# Substitutions in a minibinder directed at a fungal heterokaryon incompatibility domain

The surface that the binder covers is a largely hydrophobic patch of strands and adjoining loops on a heterokaryon incompatibility domain-containing protein from Cylindrobasidium torrendii FP15055 ss-10. The 63-residue binder meets it mainly through a helix and a strand.

The target sequence, possibly a single domain of the protein, is: MISVSQHMTTTSDSSARLSMQITSLVDSYMIWVGSADATTEDSNPEENGKLCRDWAYAMPQPNKQPIGTTLFRTSASDAALSMAQRIARKTNKAIFLSADVSPQHTLVAEKWVVDTLRAL

The starting binder is: SPPDAKITQVFPGKDTPETRKKAEMLADIIAAILRKAAPGKTVEVRIFPDKNGKNIIIEFLIN

In silico complex, binder last:
């Protein structure tokens, strides 16, 4: 069964609002996580979509670093790939990830994604 | 009738031949993932510019 859910949080220092969309697939999760603004979830259907950036895939392996690959690249950064690999390792699930967060919020966003997936 | 699921992605950039090609490439990748992960369902892909012309909208309708 495929399902889509949306989640929002504010960082503890109130410096940013984060938004996450999770599509639950048969054996994997497709996740977008990024910055939100006050109008993203409440005002415009076009703005309810999530801004696409790099997309990465990671698959967990027993006793090894997860297999990872970049699926779509808009930048030279490997941040989305690295985050997808860490989430896959921590959740033991295959992960498709797009992340649009500032560097200072990367760890908070990653923890929030992991915690949200574990609560499913 | 409504689809079983609808996924919307906002691709940054005006709808030009260059940005449209990139948006179509991403859409093909995501559609392939969805079709593999949802056997027995159909995935319809729609690509169109947003109202203000700043971005390209990609919709995946799963039935």
């Amino acid at each position: 069964m495929i399902s889509v859910s949306q989640h929002m949080t504010t960082t503890s220092d109130s410096s940013a609002r984060l938004s996450m969309q999770i599509t639950s697939l048969v054996d994997s999760y497709m996740i977008w996580v990024g910055s939100a603004d006050a109008t993203t979830e409440d005002s415009n259907p076009e703005e309810n979509g999530k801004l696409c950036r790099d997309w990465a895939y990671a698959m967990p392996q027993p006793n090894k670093q997860p297999i990872g690959t970049t699926l779509f690249r808009t930048s030279a950064s490997d941040a989305a790939l690295s985050m997808a690999q860490r989430i896959a390792r921590k959740t033991n699930k295959a992960i498709f990830l797009s992340a649009d967060v500032s560097p200072q919020h990367t760890l908070v966003a990653e923890k929030w994604v992991v915690d949200t997936l574990r609560a499913l | 009738s409504p689809p079983d699921a609808k996924i919307t992605q906002v691709f940054p950039g005006k709808d030009t031949p260059e940005t449209r090609k990139k948006a179509e490439m991403l859409a093909d990748i995501i559609a392939a993932i969805l079709r593999k992960a949802a056997p027995g369902k159909t995935v319809e892909v729609r690509i169109f510019p947003d109202k203000n012309g700043k971005n390209i909208i990609i919709e995946f309708l799963i039935n």

All structures and binding effects here are computed, and only experiment could confirm them. Each variant is built on, and compared with, the best design so far, called the incumbent. Substitutions always belong to the binder.

## Ile7 to Met, Ile30 to Arg and Leu34 to Pro

Loop residue Ile7 rests on target Val4 and Thr23. In the helix, Ile30 contacts target Met30 and Trp55, while Leu34 grazes target Leu25 and Met30. Together, these substitutions appear to disfavor binding. No reliable pose emerges. A buried charge or a helix-breaking proline could be responsible, but the effects cannot be separated.

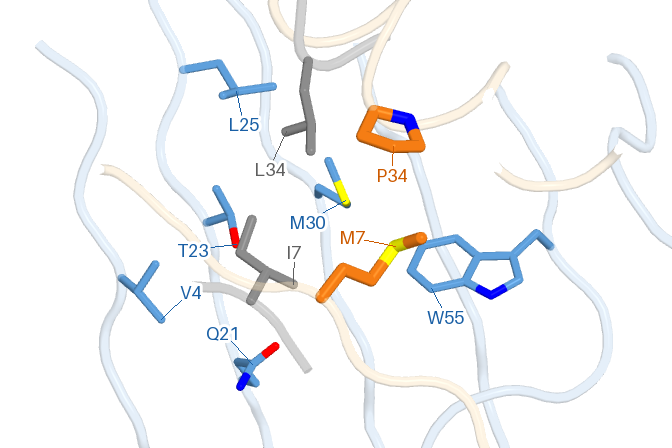
Ile7 to Met and Leu34 to Pro near target Val4, Thr23, Leu25 and Met30, with old side chains gray, new ones orange and target residues blue. Here and below, any dashes link polar atoms that lie close in one sampled model; the discussion ignores those that don't recur across predictions.

## Ile33 to Ala

Helical Ile33 lies against target Met30 and Phe96. The alanine variant is predicted to be about as good a binder as the incumbent. Ala33 retains only Phe96, suggesting that bulk is dispensable here.

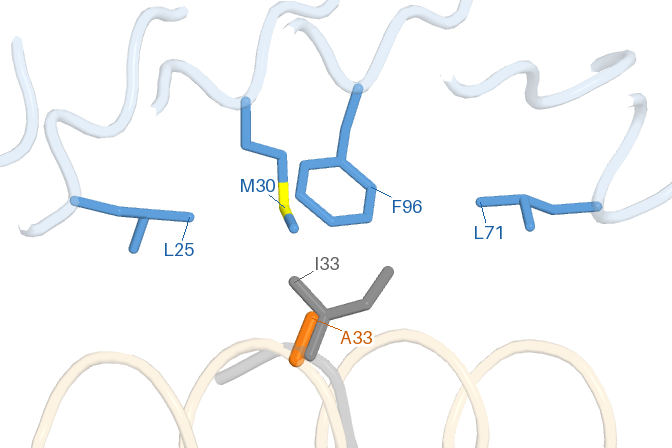
Ile33 to Ala beside target Met30 and Phe96.

## Gln9 to Glu

Gln9, on the binder strand, contacts target Cys52. Versus the incumbent, the glutamate variant binds worse in the prediction. Its placement becomes uncertain. Since the shape hardly changes, the likely cost is shielding a negative charge from water.

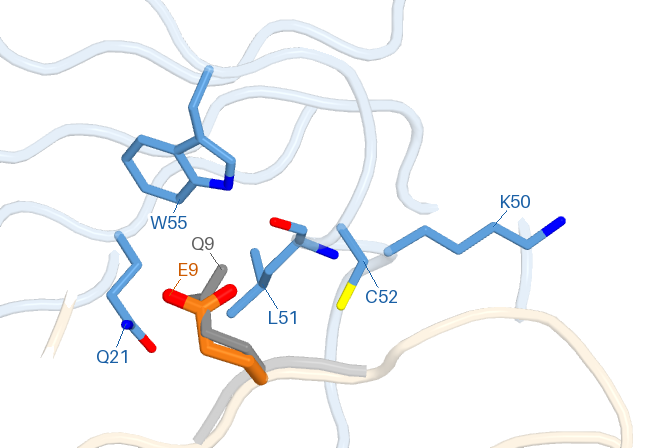
Gln9 to Glu near target Cys52 and Trp55.

## Ile57 to Glu

Ile57, on another strand, has no lasting target contact. Per the model, glutamate probably leaves recognition intact. It too stays clear of the target, which may explain the tolerance.

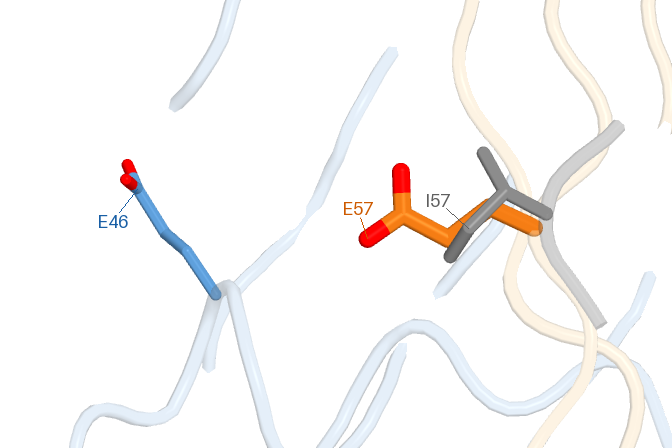
Ile57 to Glu, shown with target Glu46.

## Ile7 to Leu

Ile7 sits on target Val4 and Thr23. Taken on its own, leucine appears to be binding-neutral. It only brushes target Gln21, Thr23 and Met30, so isoleucine's exact fit seems unnecessary.

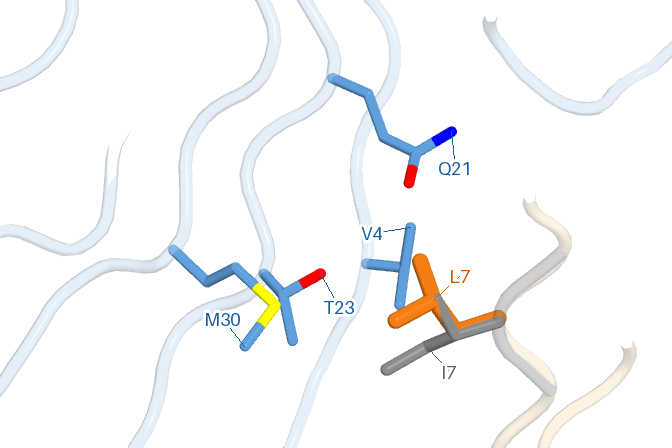
Ile7 to Leu among target Val4, Gln21, Thr23 and Met30.

## Ile7 to Arg, Lys22 to Phe and Ala37 to Val

Ile7 covers target Val4 and Thr23; in the helix, Lys22 skims target Phe72 and Ala37 meets target Leu25. This variant is predicted to be a worse binder than the incumbent. It finds no dependable pose. Arginine may suit the valine surface poorly, although either helix substitution could contribute.

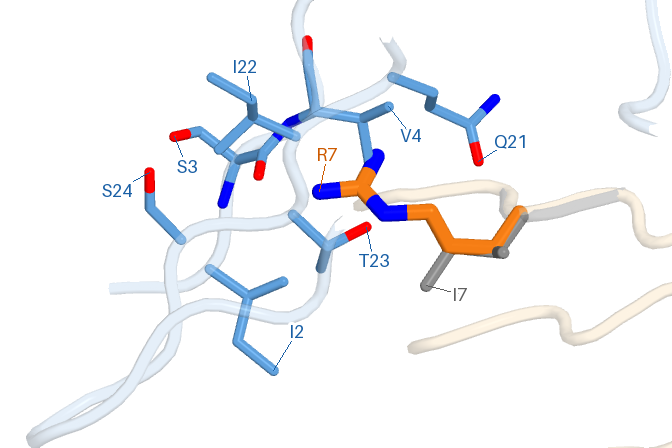
Ile7 to Arg, overlaid on the earlier pose, near target Val4 and Thr23.

## Ile7 to Arg, Leu26 to Met and Ile62 to Leu

Besides Ile7 on target Val4 and Thr23, this set alters helical Leu26, against target Cys52, Trp55 and Phe72, and strand residue Ile62, against target Ile2. Versus the incumbent, it is computed to bind worse. The pose is again unresolved. Arg7, shared with the preceding variant, is a suspect but is never tested alone.

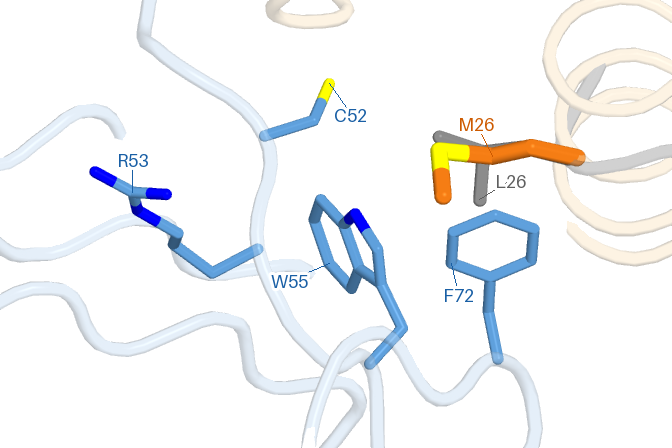
Leu26 to Met, overlaid on the earlier pose, near target Cys52, Trp55 and Phe72.

## Leu26 to Trp, Ala37 to Gly and Lys51 to Ala

Leu26 touches target Cys52, Trp55 and Phe72, Ala37 touches target Leu25, and loop residue Lys51 has no regular partner. Per the model, the combination probably preserves recognition. Trp26 keeps the aromatic partners but loses Cys52, and binder Ile29 leaves target Leu71, while Gly37 forms a backbone hydrogen bond with target Val26. Gains and losses may cancel.

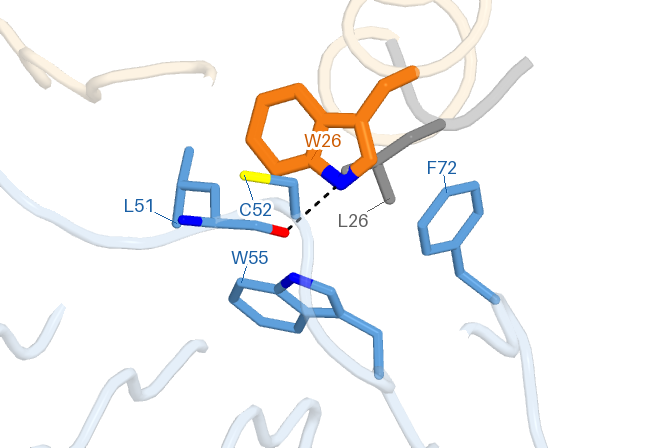
Leu26 to Trp near target Cys52, Trp55 and Phe72.

## Lys51 to Gln

Lys51 makes no persistent target contact. Taken alone, glutamine appears to be binding-neutral. It also finds no partner, so this charge seems unimportant.

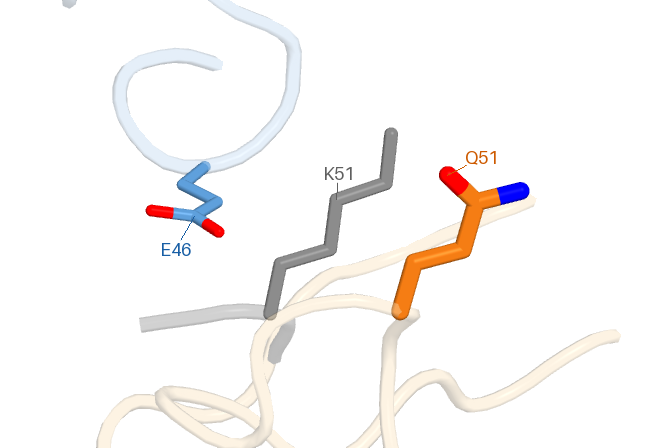
Lys51 to Gln, shown with target Glu46.

## Leu26 to Met

Leu26 nestles against target Cys52, Trp55 and Phe72. The methionine variant is predicted to be a far better binder and becomes the incumbent. Met26 keeps the same partners, while binder Gln9 gains a hydrogen bond to target Trp55 and binder Phe11 reaches target Thr74. An unbranched, flexible side chain plausibly fits the aromatic rings better and lets the strand settle. Its earlier poor showing therefore points to the accompanying Arg7 or Leu62.

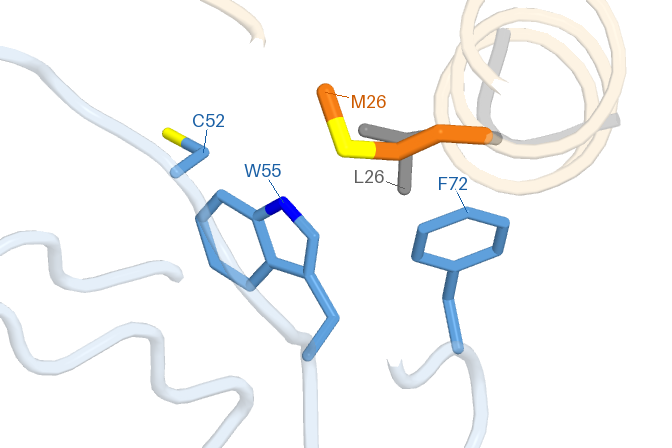
Leu26 to Met against target Cys52, Trp55 and Phe72.

## Ile30 to Thr

Ile30 bears on target Met30 and Trp55. Versus the incumbent, the threonine variant is expected to bind far worse. No credible pose remains. Threonine keeps the branching but is smaller and carries a hydroxyl, probably a poor match for this nonpolar site.

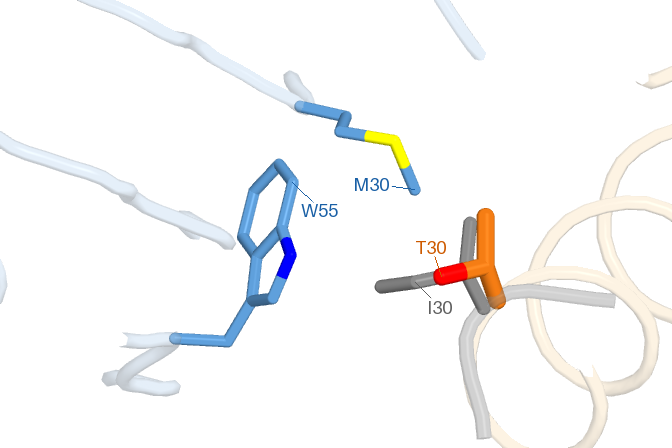
Ile30 to Thr beside target Met30 and Trp55.

## Ala38 to Val

Ala38, in the loop after the helix, touches target Ile2. Per the model, valine probably impairs recognition severely. Val38 still meets Ile2, but binder Gln9 trades target Trp55 for a hydrogen bond to target Gln21, and binder Val10 loses target Glu47. The added bulk may nudge the whole binder out of position.

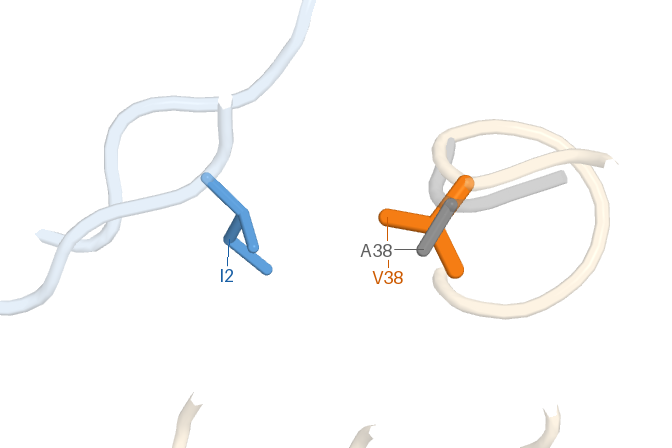
Ala38 to Val beside target Ile2.

## Gln9 to Phe

Gln9 now contacts target Cys52 and Trp55, hydrogen bonding to the latter. Taken on its own, phenylalanine appears to favor binding, and this variant becomes the incumbent. Phe9 keeps both partners and adds target Met30. Broader hydrophobic packing seemingly outweighs the lost hydrogen bond.

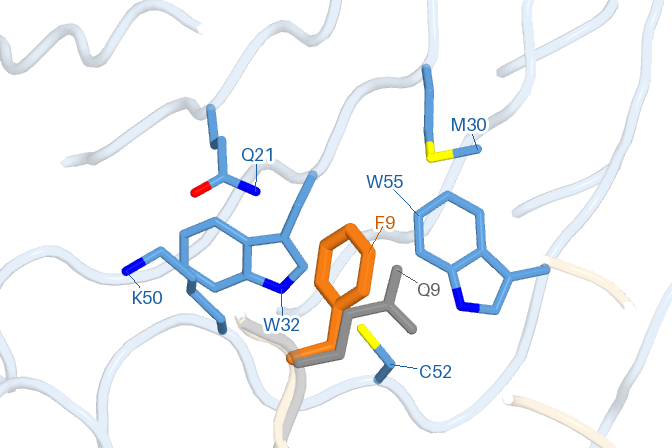
Gln9 to Phe among target Met30, Cys52 and Trp55.

## Phe9 to Gln, Met26 to Leu and Asn52 to Asp

Phe9 and Met26 share target Cys52 and Trp55, and reach target Met30 and Phe72 respectively; loop residue Asn52 grazes target Glu47. The variant is predicted to be a far worse binder than the incumbent. Gln9 makes only glancing contacts, Leu26 lacks Cys52, and Asp52 has no steady partner. Undoing both earlier gains probably explains much of the loss, though the aspartate's share is unknown.

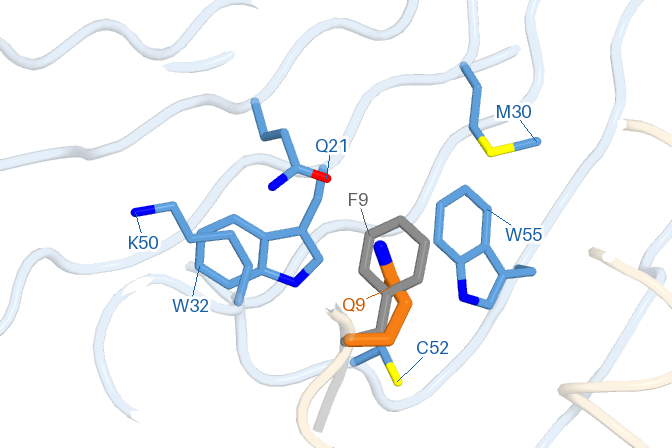
Phe9 to Gln near target Met30, Trp32, Cys52 and Trp55.

## Phe9 to His

Phe9 spans target Met30, Cys52 and Trp55. Versus the incumbent, the histidine variant is modelled to bind worse. His9 loses Met30, and binder Pro12 parts from target Leu51. The smaller, more polar ring apparently fills the site less well.

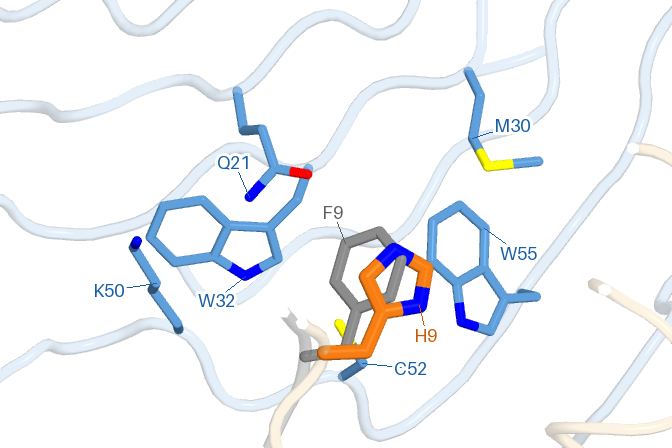
Phe9 to His among target Met30, Cys52 and Trp55.

## Asn52 to His

Binder Asn52 lightly touches target Glu47. Per the model, histidine probably leaves recognition intact. The faint contact disappears, suggesting that it contributes little. Asparagine stays in the incumbent.

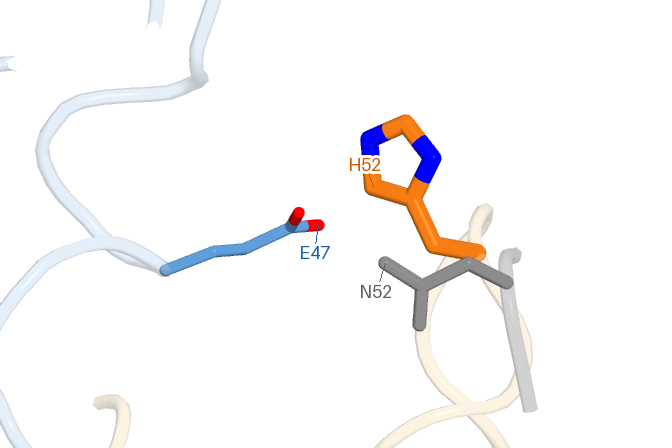
Asn52 to His near target Glu47.

## Met25 to Ile, Ile30 to Trp and Asp50 to Asn

Helical Met25 skims target Phe72, Ile30 contacts target Met30 and Trp55, and loop residue Asp50 lies against the like-charged target Glu47. Together, the substitutions appear to disfavor binding. Ile25 loses contact and Asn50 only brushes Glu47. Trp30 additionally reaches target Leu51, Phe72 and Phe96, but the pose shifts: binder Phe9 leaves target Cys52, and binder Val10 loses its backbone hydrogen bond to target Lys50. Tryptophan may wedge the strand aside despite new contacts elsewhere, although its effect is not isolated.

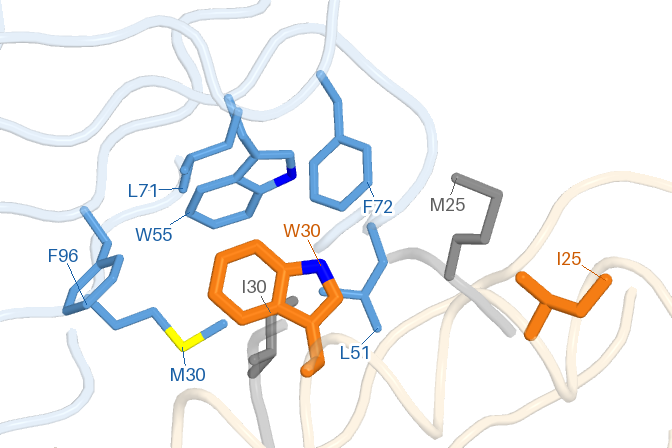
Ile30 to Trp and Met25 to Ile near target Met30, Trp55, Phe72 and Phe96.

## Ile33 to Lys

Ile33 rests on target Met30 and Phe96. The lysine variant is predicted to be a far worse binder than the incumbent. It cannot be placed with confidence. Because alanine is tolerated, the likely cause is a long, charged side chain in nonpolar surroundings rather than the loss of isoleucine.

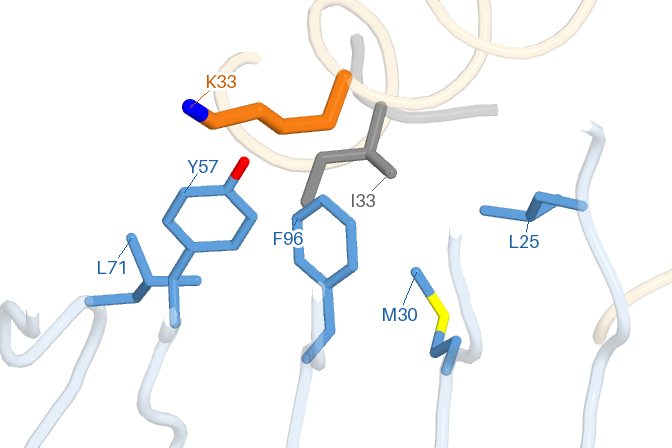
Ile33 to Lys near target Met30 and Phe96.

## Ile7 to Pro, Pro12 to Glu and Asn52 to His

Ile7 now contacts target Val4, strand residue Pro12 contacts target Leu51, and Asn52 grazes target Glu47. Versus the incumbent, this variant is computed to bind better, and it takes over. Pro7 covers target Val4 and Thr23, Glu12 forms a salt bridge with target Arg53, and His52 has no steady partner. Binder Ala5 gains target Ser3, binder Thr8 a backbone hydrogen bond to target Gln21, and Phe9 reaches target Trp32. Since His52 alone appears neutral, a stiffer loop, the salt bridge or both probably account for the gain.

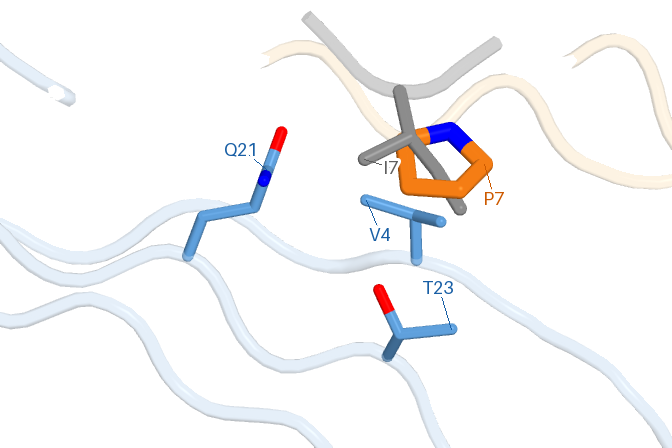
Ile7 to Pro near target Val4, Gln21 and Thr23.

## The resulting design and what the target favors

This last variant is the best overall, with a confidently modelled interface and far better predicted binding than the start. It carries Pro7, Phe9, Glu12, Met26 and His52.

Its sequence is: SPPDAKPTFVFEGKDTPETRKKAEMMADIIAAILRKAAPGKTVEVRIFPDKHGKNIIIEFLIN

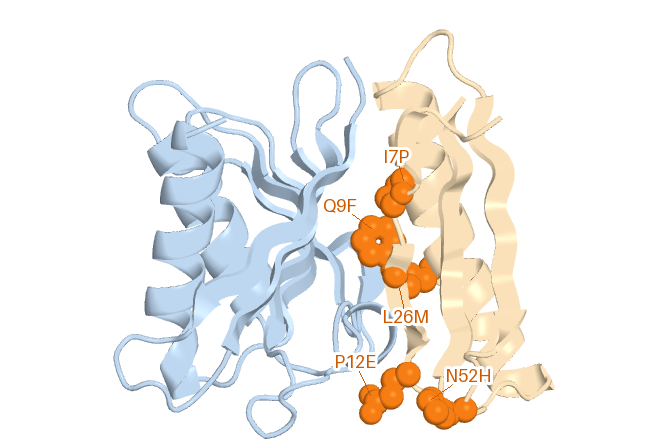
The final complex, with the target pale blue, the binder pale orange and side chains that differ from the start as orange spheres.

The predictions favor a hydrophobic center around target Met30, Cys52, Trp55 and Phe72. The binder serves it best with flexible methionine at position 26, a nonpolar aromatic ring at 9 and isoleucine at 30, while Val10 anchors the strand through backbone hydrogen bonds to target Lys50 and Cys52. Position 33 accepts a small or large nonpolar residue, and position 38 does better with alanine than valine. At the rim, proline at 7 and glutamate at 12, facing target Arg53, are favored as a pair, whereas binder positions 51, 52 and 57 tolerate change.

The predictions argue against charge at binder positions 9 and 33, a small polar residue at 30 and, less certainly, arginine at 7 or bulk at 30 that displaces the strand.